The target is the ribonuclease VapC.

Target sequence: MVVDTSAVIAILWNEPERHPFVAAVQADATRLISAGSALEAAVVVMRRTGPETASRAAAELDAVMNQLGLAIEPVTAAQAGIAREAYRRYGKGCHRAGLNFGDCLAYALAKDSDEPLLFKGGDFALTDVIPVPVKPGTMP

Starting minibinder sequence: NKRIEQLKEQLQSELEAYMAQKNKNQREAAEKGLSPEEARAIKKANFKEMEKKVIEIVRQIAEEEAKLQ

All structures and binding effects described here are inferred by computation, not observed in experiments.

## Candidate 1: N23R

The first swap modeled is N23R, and it appears to leave binding essentially unaffected. In the binder's first helix, N23 hydrogen-bonds to the backbone of target A27, which the longer arginine only grazes. Binder Q26 gains hydrogen bonds to target D28 and A29, perhaps compensating. The starting sequence remains the working design.

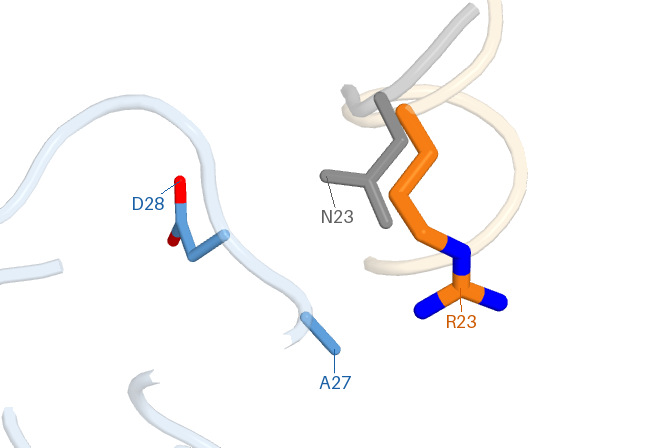
N23R beside target A27 and D28, with the old side chain gray, the new one orange and target residues blue. Throughout, dashed lines are the polar contacts of just the one model drawn; the text follows the consensus of the predictions, so the two can differ.

## Candidate 2: E51K/A66Q

Under E51K/A66Q, both in the second helix, the predicted interaction hardly changes. Lysine 51 keeps the glutamate's contact with target I130 and adds a salt bridge to target D114, while position 66 only brushes target R96 either way. The added charge pair brings no evident benefit, and neither swap is kept.

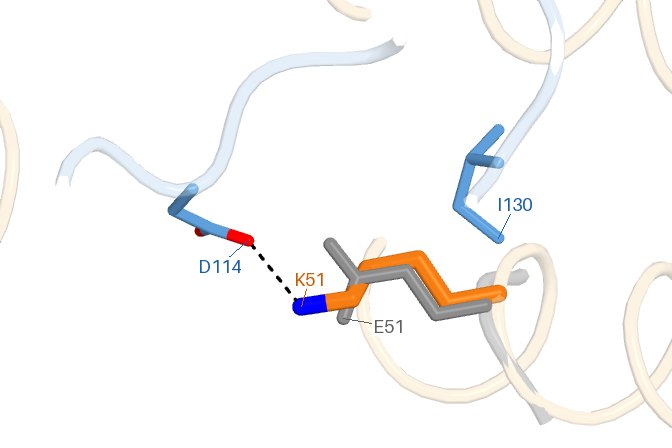
E51K with target D114 and I130.

## Candidate 3: R40K

Swapping in R40K is expected to leave an equally good binder. From the second helix, R40 hydrogen-bonds to the target's D112 backbone, touches S113 and pairs with D114. Lysine gives up nearly all of this, suggesting that these contacts are dispensable. R40 stays.

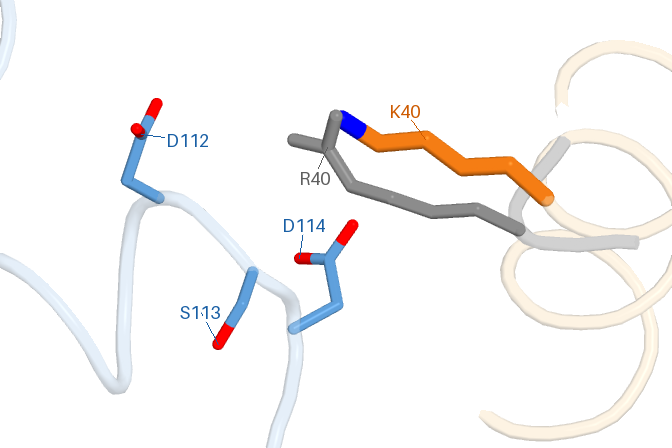
R40K with target D112, S113 and D114.

## Candidate 4: I55V

With I55V modeled, binding appears much the same. Isoleucine in the second helix rests against target D128 and I130, whereas valine, one carbon smaller, reaches only D128. The loss seems tolerable, but the swap is not adopted.

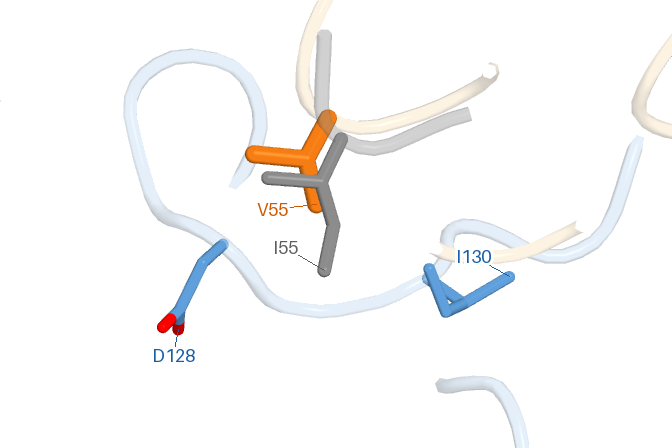
I55V with target D128 and I130.

## Candidate 5: A66S

Under A66S, the interaction is predicted to be unaffected. Near the end of the second helix, both side chains lie at the fringe of target R96, so the added hydroxyl probably has little to engage. A66 remains.

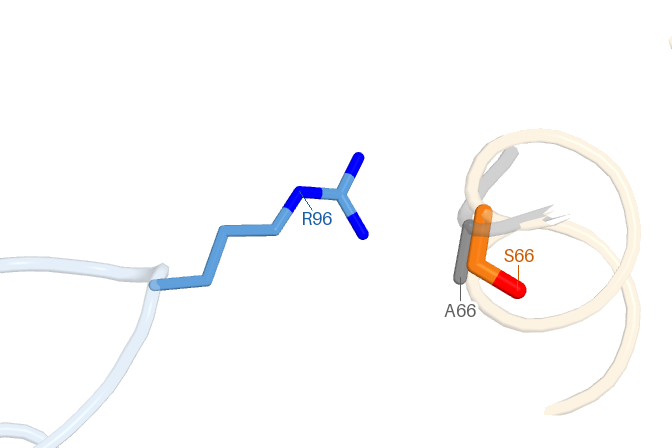
A66S near target R96.

## Candidate 6: E16L

Introducing E16L leaves predicted binding about as strong as before. Glutamate and leucine both lean from the first helix onto target P133, a contact that apparently needs only side-chain carbons. Binder K44 also gains a salt bridge to target D114, without net benefit. The swap is set aside.

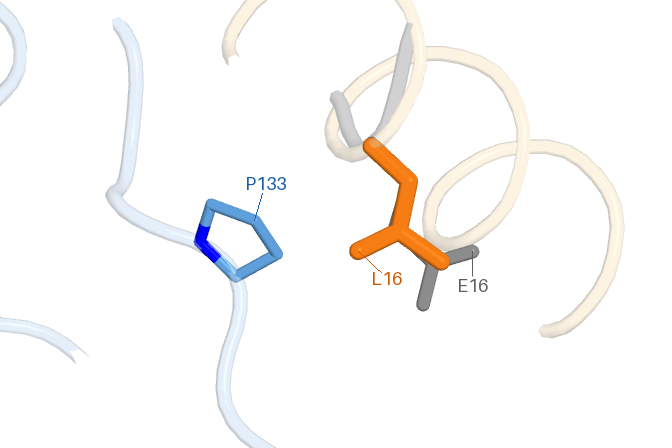
E16L against target P133.

## Candidate 7: V54I

The model of V54I shows no appreciable change in binding. Valine in the second helix already meets target I130, and the larger isoleucine finds no new partner. The working design is still the starting sequence.

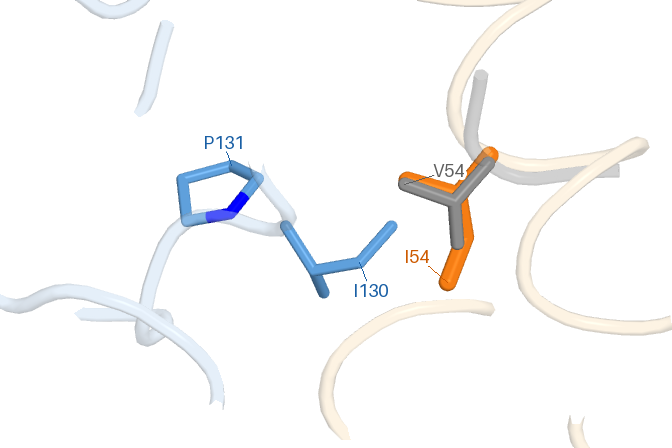
V54I with target I130 and P131.

## Candidate 8: M19W/E65H

Under M19W/E65H, the predicted interaction is strongly disfavored. In the first helix, M19 lies across target P116 and P133. Tryptophan keeps P133 but trades P116 for the target's M1, D28 and V132. Binder E16 loses target P133, and binder Q26 switches its hydrogen bond from target T30 to D28.

Position 65, in the second helix, has no lasting target contact with either residue. A poor fit for the bulky ring is therefore plausible, although the swaps are not tested separately. Both are dropped.

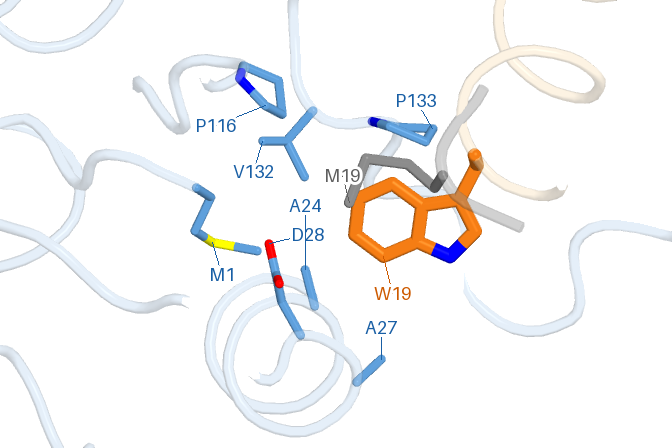
M19W among target M1, D28, P116, V132 and P133.

## Candidate 9: K22L

Swapping in K22L is predicted to make a stronger binder. K22, in the first helix, forms salt bridges with target D28 and E115 and touches P116, whereas leucine simply rests against D28. The binder also shifts: its Q26 engages target A27 and A29 instead of T30, and its R40 bonds to the target's S113 backbone, while its Y18 and M19 release target I130 and P116, respectively.

Losing salt bridges does not itself explain a gain, so the new placement may be responsible. This candidate becomes the working design.

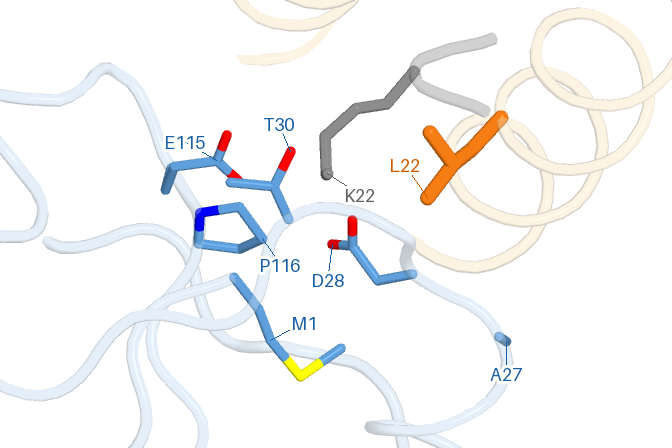
K22L with target D28, E115 and P116.

## Candidate 10: E65M

The next swap modeled, E65M, appears to leave binding unchanged. In the current pose, E65 forms a salt bridge with target R96, and methionine replaces this with a nonpolar contact to target L126. The exchange seems roughly even, and E65 stays.

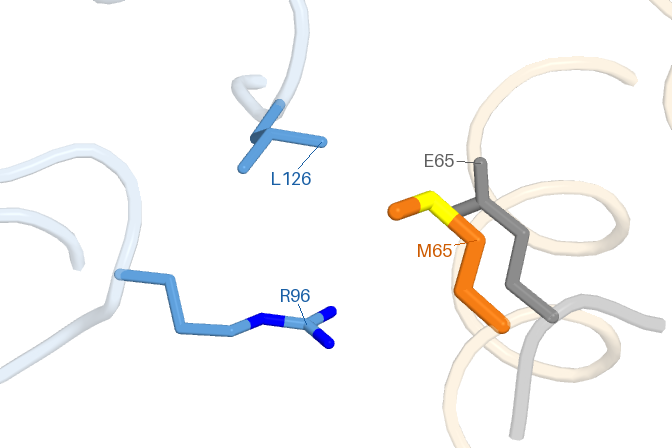
E65M with target R96 and L126.

## Candidate 11: K44Y

Under K44Y, the computed interaction is far less favorable. K44, in the second helix, lies against target D114 and pairs with its carboxylate. Tyrosine keeps the contact but cannot supply the charge, and binder L22 and Q26 lose their contacts with target D28 and A29, respectively. A positive side chain here may help hold the pose, so K44 is retained.

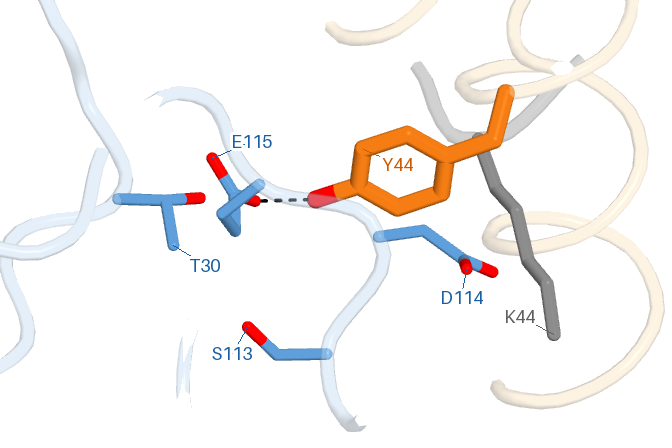
K44Y beside target S113, D114 and E115.

## Candidate 12: N1S

Substituting N1S is expected to give a comparable binder. Neither residue at the binder's amino terminus makes sustained contact with the target, which probably explains the indifference. The swap is not carried forward.

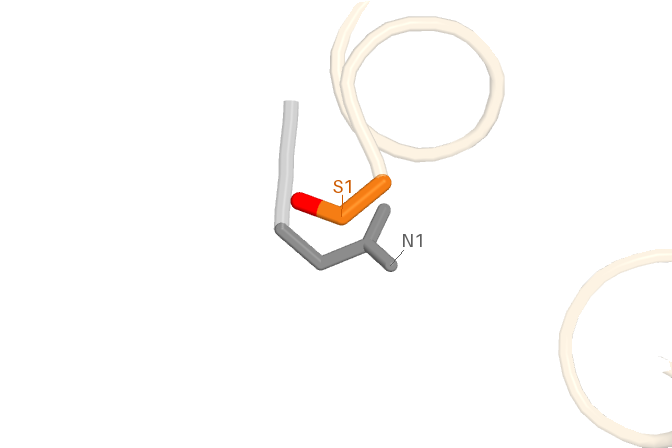
N1S, with no target residue close enough to draw.

## Candidate 13: L15S/K44R

Modeled together, L15S/K44R appear to enhance binding. In the first helix, L15 covers target P131 and P133, while the smaller serine touches only P133. Arginine 44 preserves the lysine's contact and salt bridge with target D114.

The pose shifts again, bringing binder L11, Q12 and Y18 onto target P131, P133 and I130, respectively. Binder L22 leaves target D28, and binder Q26 leaves target A27 and A29. Serine may let the helix settle differently, or arginine may anchor it better, but neither can be credited alone. Both enter the working design.

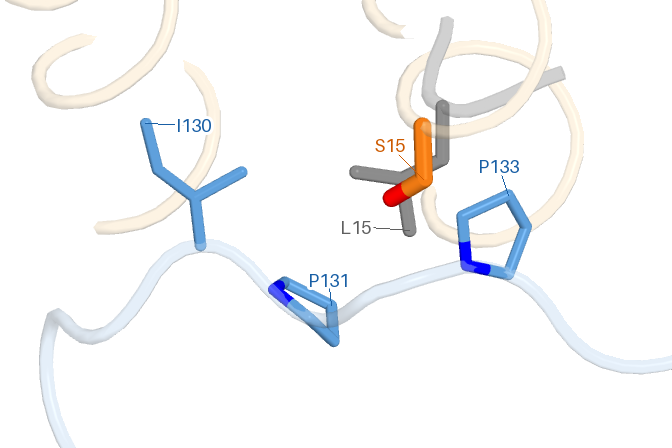
L15S with target I130, P131 and P133.

## Candidate 14: L22K

Under L22K, the interaction is predicted to be favored. Leucine now only skims target P116, while the restored lysine sits against it and renews the salt bridges to target D28 and E115. Since the opposite swap helped earlier, the best residue here probably depends on the pose and the surrounding sequence. K22 joins the working design.

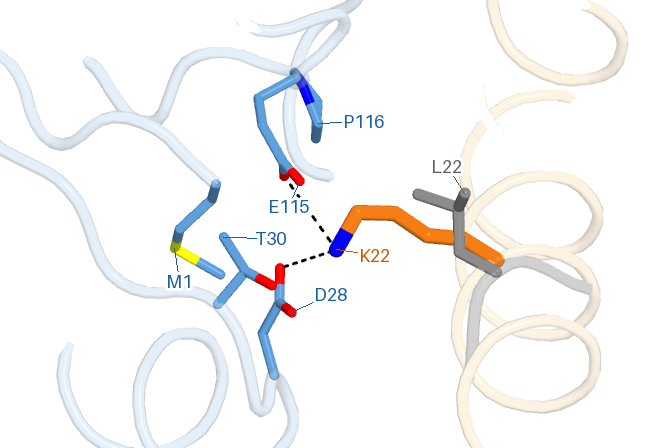
L22K with target D28, E115 and P116.

## Candidate 15: F47M

Swapping in F47M is predicted to leave a much weaker binder. From the second helix, F47 nestles among target K111, D114, E115 and I130, whereas methionine holds no stable contact. Binder M50 also loses target I130, and new contacts elsewhere do not make up the difference. The broad, rigid ring seems to fill this site as a flexible chain cannot. F47 stays.

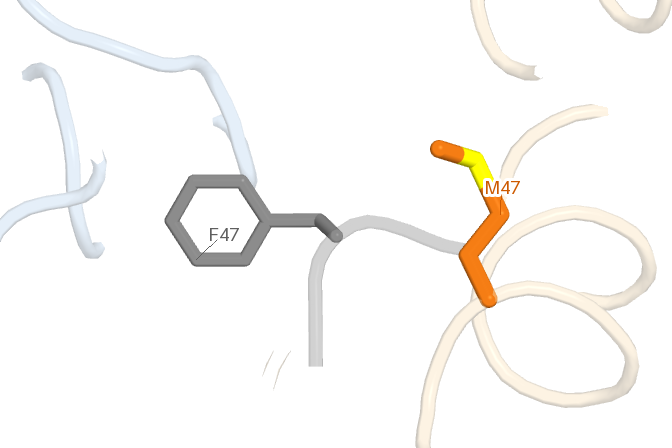
F47M, with the old binder laid onto the new pose and no target residue close enough to draw.

## Candidate 16: F47L

When F47L is modeled, binding appears severely impaired. Leucine also keeps none of the phenylalanine's contacts. Binder M50 again loses target I130, and binder E51 loses its salt bridge to target K111. Hydrophobicity alone thus seems insufficient, pointing to the ring's size and shape. The swap is discarded.

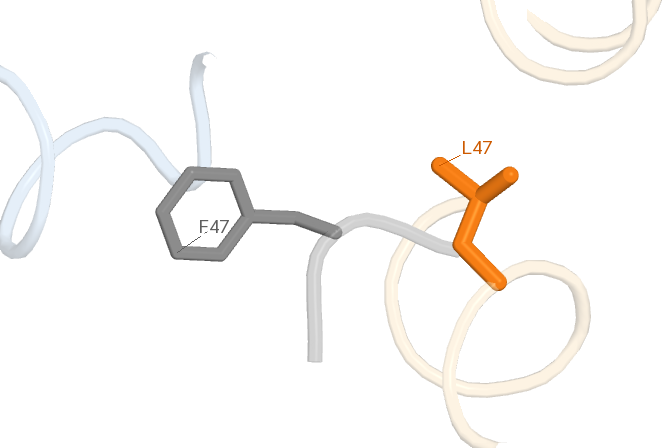
F47L, with the old binder laid onto the new pose and no target residue near enough to show.

## Candidate 17: K22M

Under K22M, the predicted interaction is disfavored. Methionine retains the contact with target P116 but forfeits the salt bridges to target D28 and E115. As in the comparison with leucine at candidate 14, charge seems valuable in this pose, and K22 is kept.

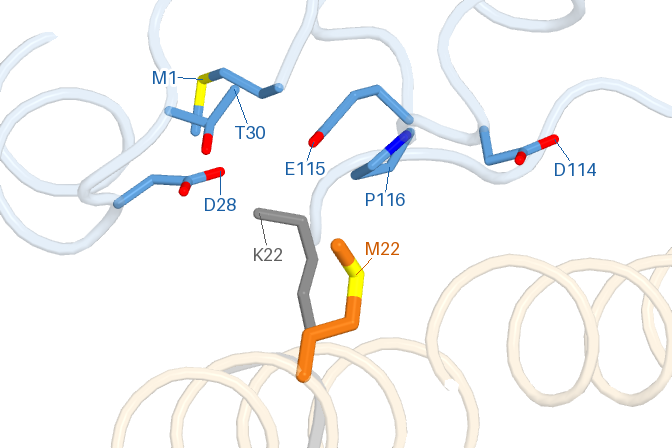
K22M with target D28, E115 and P116.

## What the target wants from a binder

The best design is candidate 14, which differs from the start only by L15S/K44R. It has a confidently modeled interface and is predicted to bind far better.

Final sequence: NKRIEQLKEQLQSESEAYMAQKNKNQREAAEKGLSPEEARAIKRANFKEMEKKVIEIVRQIAEEEAKLQ

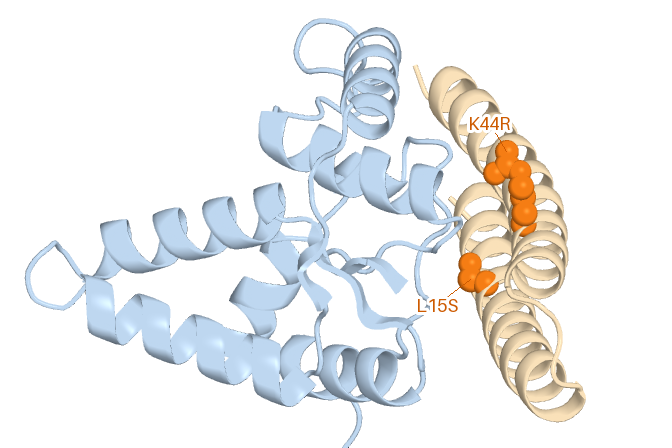
The final complex, with the target pale blue, the binder pale orange and the side chains that differ from the start as orange spheres.

The predictions favor a binder that covers the target's nonpolar P116, I130, P131 and P133 while offering positive charges to its acidic D28, D114 and E115. Phenylalanine at binder position 47 is the clearest anchor, with binder Y18, M50 and V54 joining it around target I130. Binder L11, S15 and M19 line the target's prolines, with the small S15 supported only in combination with R44.

Among the charged positions, the predictions favor lysine or arginine at 44 and, in the final pose, lysine at 22, with binder K43 also pairing with target E115. Binder positions 1, 16, 23, 40, 51, 54, 55 and 66 tolerate the swaps tried, and 65 accepts methionine. The changes to avoid are aliphatic replacements for F47, tyrosine at 44, the M19W/E65H pair, and a neutral side chain at 22 once L15S/K44R is in place.